User: The target is the Regulator of ribonuclease activity B domain-containing protein from Armatimonadota.

Target sequence: MRVDDWAALQYMLDSGVSPDVVCPFEHFLYFDDARLAGFAALALQDAGYQTEVEPATGGGWLLVVYAYHCPRASELERRIEFLERTAESFGGEYDGWGVPVKR

Starting binder: MIRLFLSRRKDELPERVRKVLEEFDPEWFRENEDELKKMDFEELKEFLKELKGKKDLILYIEESEDRAMIFIELER

Co-folded model of the target and the binder:
Amino acid sequence: MRVDDWAALQYMLDSGVSPDVVCPFEHFLYFDDARLAGFAALALQDAGYQTEVEPATGGGWLLVVYAYHCPRASELERRIEFLERTAESFGGEYDGWGVPVKR
Amino acid sequence: MIRLFLSRRKDELPERVRKVLEEFDPEWFRENEDELKKMDFEELKEFLKELKGKKDLILYIEESEDRAMIFIELER
């Protein structure tokens, strides 16, 4: 994980989010071509992920990948590393992630 | 509600923030939609800082070398 991934995860935990509660992490992948986004989405579905593909606001295509796990570094790191590789293999770019949570 | 985003796509972040604001207060969002849609990331940051003291909003923005973290907490 990069330093800013660690910092973001730590900030949410410091704000009171429980490390024992499963959260719906969202990962953002970008592709120039809708077909490449679609192929990546199918591969990720085969790997057990829920995915959504939509046009990106700034151009190109956004692939959102949902990962459900506790907000712990080892869980998040595993998904980030896998999704970075997947994005690269389909000619896209891993951007980052988000998470909607409740305390 | 809490929303956290970490992204290098500063041209995409405004839309994600606007969706959070719409979800939290749809009527207020509708009243301000035309102005909000015109804002880039820097303009949105300044707008949210001004809003922070006027609503139940906790906002934290941290920018690293190539990514920005946005933490939004909307309390009831």
């Amino acid at each position: 994980m990069r330093v800013d991934d660690w910092a973001a995860l730590q900030y949410m935990l410091d704000s009171g989010v429980s490390p024992d509660v499963v959260c719906p992490f969202e990962h953002f992948l970008y592709f120039d071509d809708a077909r490449l986004a679609g192929f990546a989405a199918l591969a990720l579905q085969d790997a057990g992920y829920q995915t959504e593909v939509e046009p990106a606001t700034g151009g190109g295509w956004l692939l959102v990948v949902y990962a459900y796990h506790c907000p712990r570094a080892s869980e998040l790191e595993r998904r980030i590393e896998f999704l970075e590789r997947t994005a690269e293999s389909f000619g896209g770019e891993y951007d980052g992630w988000g998470v909607p949570v409740k305390r | 509600m809490i929303r956290l985003f970490l992204s290098r796509r500063k041209d995409e972040l405004p839309e994600r923030v606007r969706k959070v604001l719409e979800e939290f207060d749809p009527e207020w969002f509708r009243e301000n939609e035309d102005e909000l849609k015109k804002m880039d990331f820097e303009e949105l940051k300044e707008f949210l800082k001004e809003l922070k003291g006027k609503k139940d909003l906790i906002l934290y923005i941290e920018e690293s070398e190539d990514r920005a973290m946005i933490f939004i907490e909307l309390e009831r």

Reply: All structures and binding outcomes discussed here are computed predictions, not measurements.

User: In the binder's first strand, L4 rests against target A8, W97 and V99, F5 touches F28, and S7 hydrogen-bonds to D95. Binder R16, in the first helix, contacts target F28, Y30 and D95. What does L4Q/F5I/S7A/R16Q do?

Reply: Predicted binding is far weaker, so the starting binder remains the template, the design on which the next variant is built. No reliable bound arrangement emerges. A polar glutamine in a hydrophobic patch and the loss of partners for target D95 are both plausible causes.

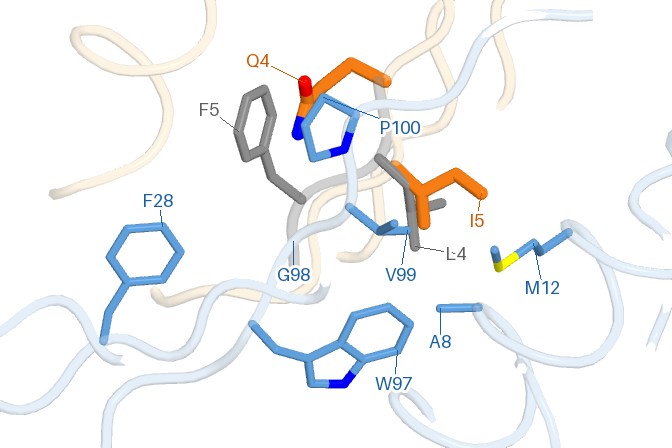
L4Q/F5I near target A8, F28, W97 and V99, with old side chains gray, new ones orange and target residues blue. Only one of the repeated predictions is pictured each time, with dashes for its possible hydrogen bonds; only those that persist from model to model count as bonds in the text.

User: What about E15D/Y60H/S64F/D66E? Helix residue E15 grazes target T57, and Y60 in the second strand touches target Y11. In a binder loop, S64 hydrogen-bonds to target D4, while D66 pairs with target R2 but lies near the like-charged D4.

Reply: Predicted affinity is higher, and this variant becomes the template. F64 lies against target D4 and A7, and E66 keeps the R2 salt bridge without crowding D4. D15 and H60 keep their predecessors' contacts, though binder E75 loses its bridge to target R103. Added packing and less repulsion may explain the gain.

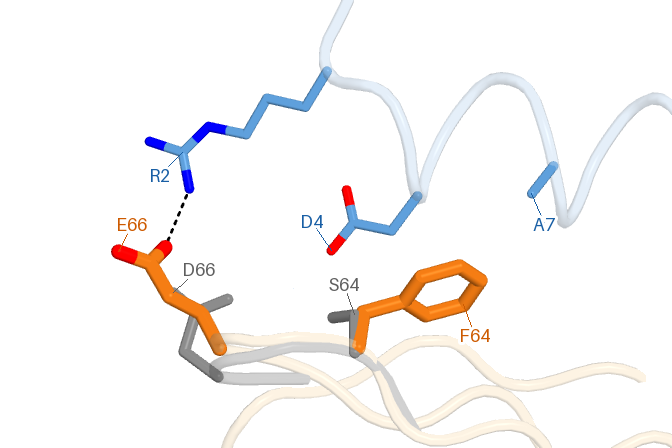
S64F/D66E beside target R2, D4 and A7.

User: Binder R16 touches target F28 and hydrogen-bonds to Y30. On the third strand, M69 meets target A8 and Y11, and E73 pairs with target R103. How does R16S/M69F/E73M fare?

Reply: It is predicted to destabilize the complex and is dropped. F69 keeps the same neighbors, but S16 touches F28 without bonding to Y30, and M73 meets R103 without a complementary charge. Those lost polar interactions are a likely cost.

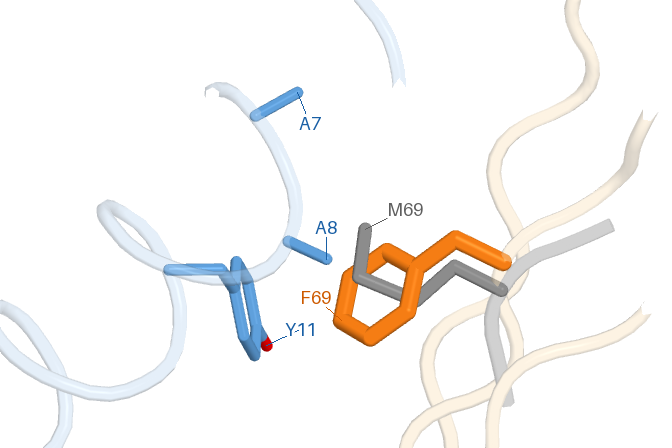
M69F beside target A7, A8 and Y11.

User: And L4I/L6S/R8Y/H60F? L4 sits among target A8, M12, W97 and V99, and L6 against target D4, D5 and W97. Loop residue R8 forms a salt bridge with target E93, and H60 touches target Y11.

Reply: Predicted affinity is much lower, so the template stays. The strand's backbone hydrogen bonds survive, but I4 packs only against M12 and S6 only against W97. Y8 trades the E93 bridge for contacts with target R2 and D95, while F60 still meets Y11. Backbone pairing seems insufficient when the surrounding packing thins.

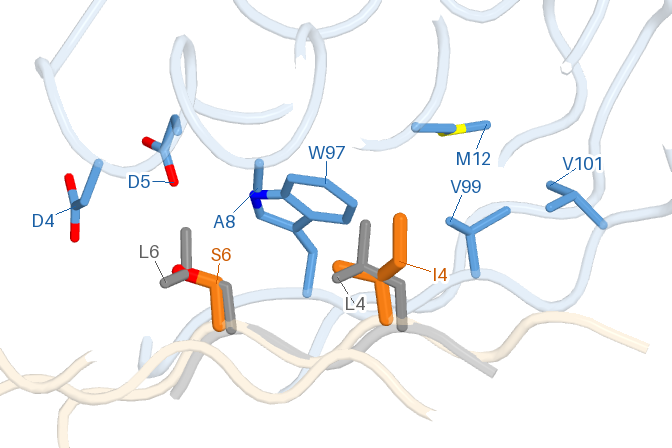
L4I/L6S among target D4, D5, M12 and W97.

User: L6D/R8K/D11E/H60K changes L6, R8 and H60 again, along with binder loop residue D11, which brushes target T57 and G58. What happens?

Reply: This set is predicted to be very harmful and is discarded. The binder has no dependable placement, so new contacts are unknown. One suspect is D6, which would put a negative charge beside target D4 and D5.

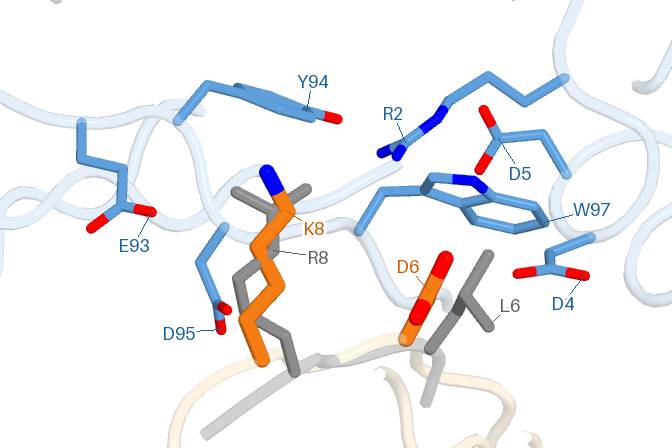
L6D/R8K near target D4, D5, E93 and W97.

User: What about R16K alone, where the binder's arginine touches target F28 and hydrogen-bonds to Y30?

Reply: Predicted binding is stronger, and K16 enters the template. Lysine likewise offers a long hydrocarbon stem to F28 and a hydrogen-bond donor to Y30. The contacts are the same, so they do not explain the gain.

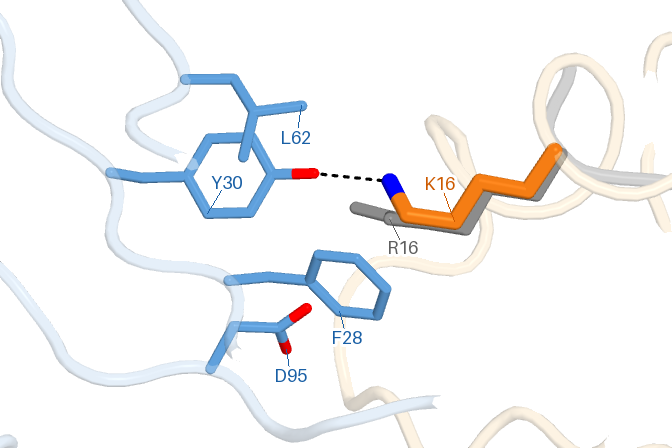
R16K beside target F28, Y30 and D95.

User: L4K/F5N/R8P/K19Y alters the binder's L4 by target W97, F5 by F28 and R8 by E93, plus helix residue K19, which pairs with target E54. What is predicted?

Reply: Far lower predicted affinity leaves the template as it is. No trustworthy complex is modelled. Charged or polar side chains probably suit the hydrophobic sites poorly, and proline removes a backbone hydrogen-bond donor, but the effects cannot be separated.

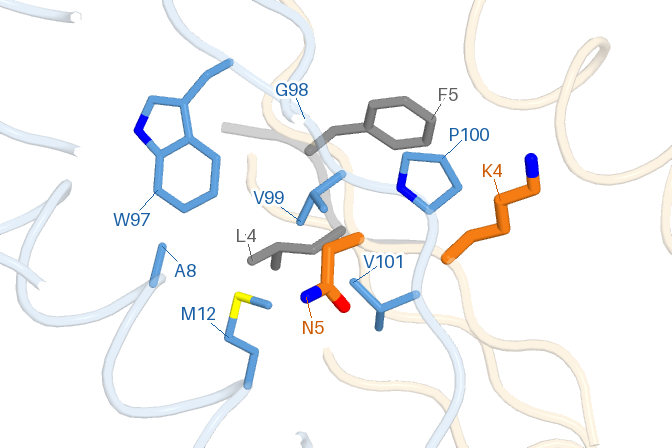
L4K/F5N laid onto the earlier design's pose, near target A8, M12, W97 and V99.

User: Binder E12, in the first helix, lies against target Y30, A56 and T57 and hydrogen-bonds to T57 and G58. How does E12I do?

Reply: The substitution is predicted to be harmful, so E12 stays. Isoleucine still touches Y30 and T57, but its side chain cannot accept hydrogen bonds from that target loop. Binder R9, K16 and K19 also lose polar links to target E93, Y30 and E54, respectively, suggesting that the glutamate helps position this region.

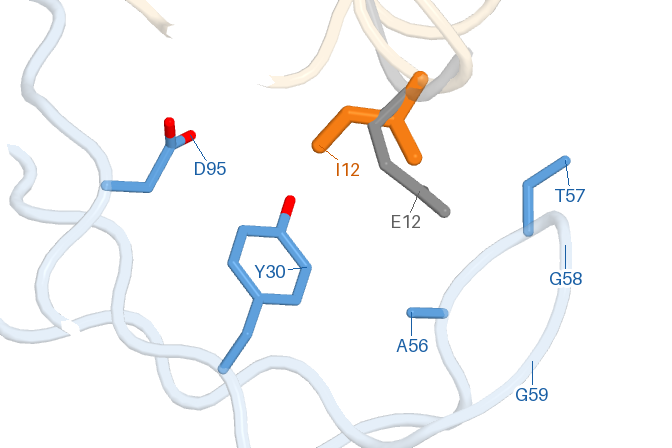
E12I beside target Y30, A56, T57 and G58.

User: What of M1I/L6K/F64W/R67F? M1 grazes target V101, L6 touches target D4, D5 and W97, and F64 meets target D4 and A7. Loop residue R67 forms salt bridges with target D4 and D5 and bonds to the D95 backbone.

Reply: Predicted binding is much weaker, and none of these is kept. K6 gains salt bridges to D4 and D5, but F67 merely rests against D4, W64 hardly reaches A7, and I1 has no lasting contact. The new bridges apparently cannot make up for what is lost.

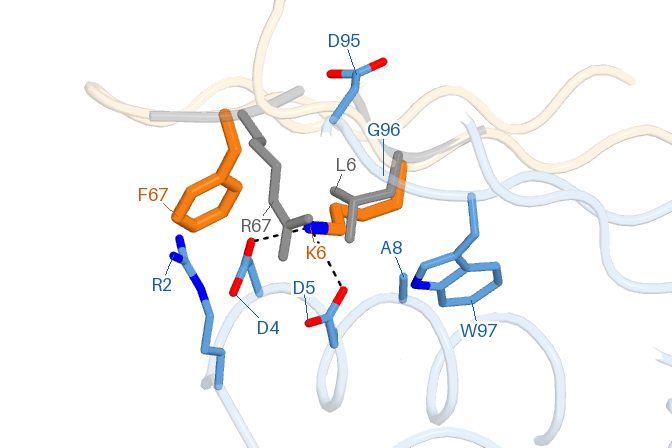
L6K/R67F near target D4, D5, D95 and W97.

User: And if only that arginine changes, as R67P?

Reply: This is predicted to destabilize the complex greatly, so R67 remains. Proline touches target D4 but provides neither the salt bridges nor the bond to D95. Binder L6, H60 and F64 also lose some packing. The acidic patch probably favors a positive charge here, although proline may also distort the loop.

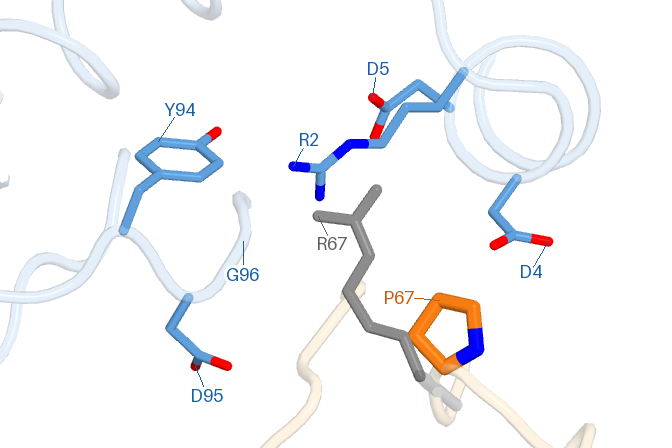
R67P beside target D4, D5 and D95.

User: Binder F5, on the first strand, leans against target F28. What does F5A do?

Reply: Predicted affinity is far lower, and the template keeps F5. Alanine no longer reaches F28 and only skims target W97 and G98. Binder E12 loses a hydrogen bond to target T57, while E75 regains target R103. The ring likely fills space that a methyl group cannot, and may also support the binder's fold.

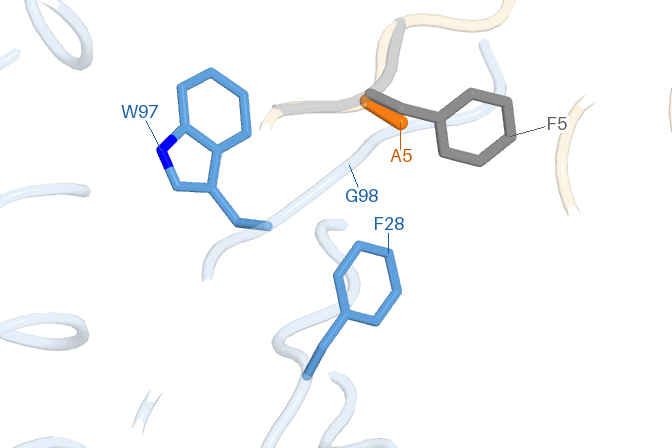
F5A near target F28, W97 and G98.

User: On the same strand, I2 touches target V101 and R103, F5 meets F28, and S7 hydrogen-bonds to D95. How about I2Y/F5M/S7R?

Reply: The variant is set aside because predicted binding is weaker. Y2 touches target V17 and V101, and R7 engages target F28, Y30 and D95. However, M5 loses F28, and binder K16 loses its bond to Y30. Removing the F5 ring may again be costly, and R7 may compete with K16.

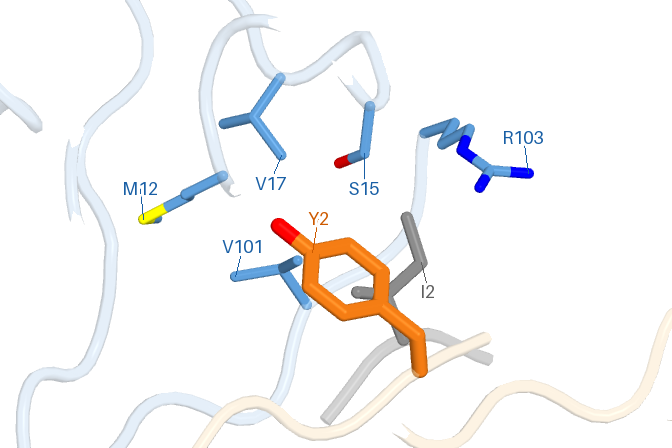
I2Y beside target V17, V101 and R103.

User: Binder R8 and R9 both contact target E93 and D95, and R9 also touches Y30. F71, on the third strand, lies against target Y11 and S15. What follows from R8K/R9E/F71A?

Reply: The combination is predicted to be harmless but brings no clear gain, so the template is unchanged. K8 preserves the E93 bridge, E9 makes no steady contact, and A71 still touches Y11. R9 and F71 seem replaceable here, although new packing by binder M1 and L6 may offset losses.

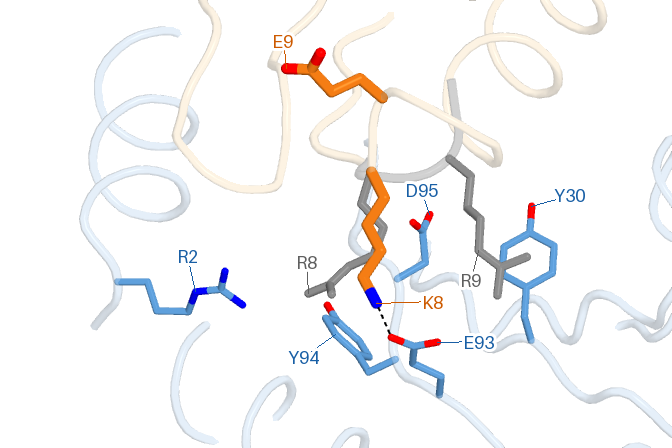
R8K/R9E near target Y30, E93 and D95.

User: What about L4M/F5M/L6G/S7G, along the strand that contacts target M12, F28, W97 and D95?

Reply: It is predicted to be strongly destabilizing and is not adopted. M4 retains most of leucine's packing, but M5 loses F28, G6 keeps only its backbone bond to W97, and G7 loses the bond to D95. Glycines strip away contact surface and probably loosen the strand too.

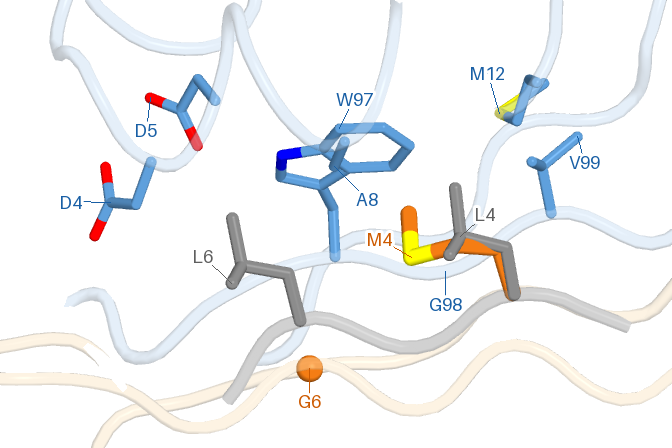
L4M/L6G among target D4, D5, M12 and W97.

User: Binder R8 pairs with target E93, K16 contacts target F28 and Y30, and K19 pairs with target E54. How does R8E/K16R/K19Y compare?

Reply: Predicted binding is far weaker, so the template holds. R16 keeps lysine's contacts, but the E93 and E54 bridges from positions 8 and 19 vanish, and E8 sits near the negative target D95. Poorer charge matching is the likely explanation.

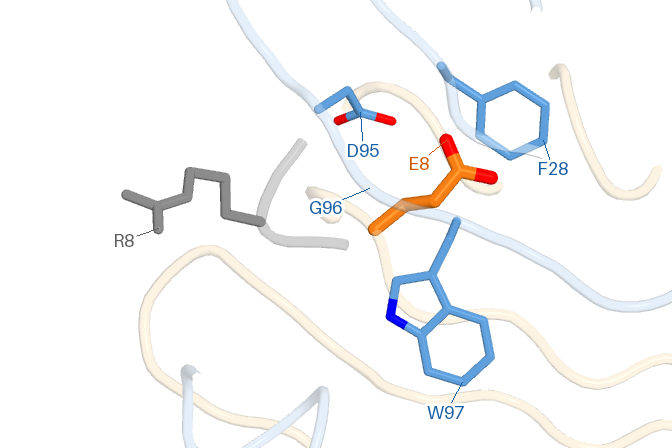
R8E with the old binder laid onto the new pose, near target F28, D95 and W97.

User: And R8Q/K16F/H60D/F64V? Besides those R8 and K16 contacts, it affects H60 on target Y11 and F64 on target D4 and A7.

Reply: Here predicted affinity is lower, and the variant is dropped. Q8 keeps a backbone bond to target D95 but no salt bridge, and F16 touches F28 without bonding to Y30. D60 leaves Y11, and V64 reaches only D4. Any of these losses could contribute.

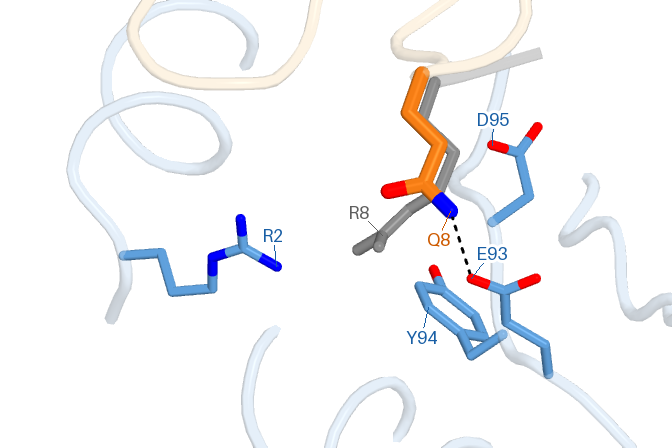
R8Q beside target R2, E93 and D95.

User: On the first strand, R3 touches target P100, and L4 meets target A8, M12, W97 and V99. Binder K16 contacts target F28 and Y30. What does R3H/L4V/K16R do?

Reply: It is predicted to be helpful and becomes the template. H3 and R16 keep the existing contacts, V4 keeps all but A8, and binder M1 now settles against target P100, V101 and K102. Valine's preference for strands and the closer fit of the terminus may help. Since R16K is favorable alone, its reversal is an unlikely source of the gain.

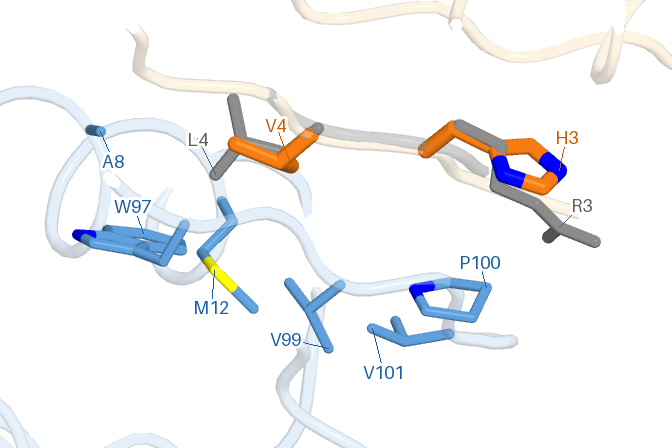
R3H/L4V near target M12, W97, V99 and P100.

User: Which design is best overall, and what does this target want from a binder?

Reply: The best carries R3H/L4V/E15D/Y60H/S64F/D66E, with far stronger predicted binding than the starting binder.

Its sequence: MIHVFLSRRKDELPDRVRKVLEEFDPEWFRENEDELKKMDFEELKEFLKELKGKKDLILHIEEFEERAMIFIELER

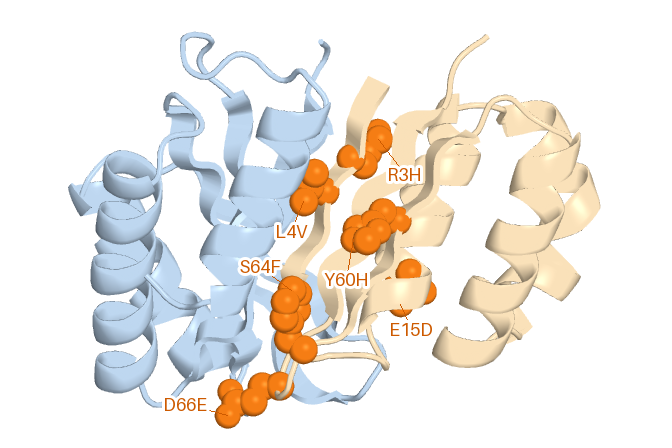
The whole final complex, with the target pale blue, the binder pale orange and side chains that differ from the start as orange spheres.

The predictions favor a binder strand whose positions 2, 4 and 6 pair with the backbone of target V101, V99 and W97 and carry hydrophobic side chains. They also favor phenylalanine at 5, although its F28 contact is not evident in the final model.

Around that strand, the clearest preferences are for binder R67 against target D4 and D5, and binder E12 against the target's T57 and G58 loop. Lysine or arginine suits position 16, beside target F28 and Y30. Combined substitutions suggest, less directly, a positive residue at 8, phenylalanine at 64 and glutamate at 66, with more freedom at 9 and 71.

The predictions argue against polar or charged residues at binder positions 4 and 6, glycines in that strand, a negative charge at 8, and removing the ring at 5 or the polar anchors at 12 and 67.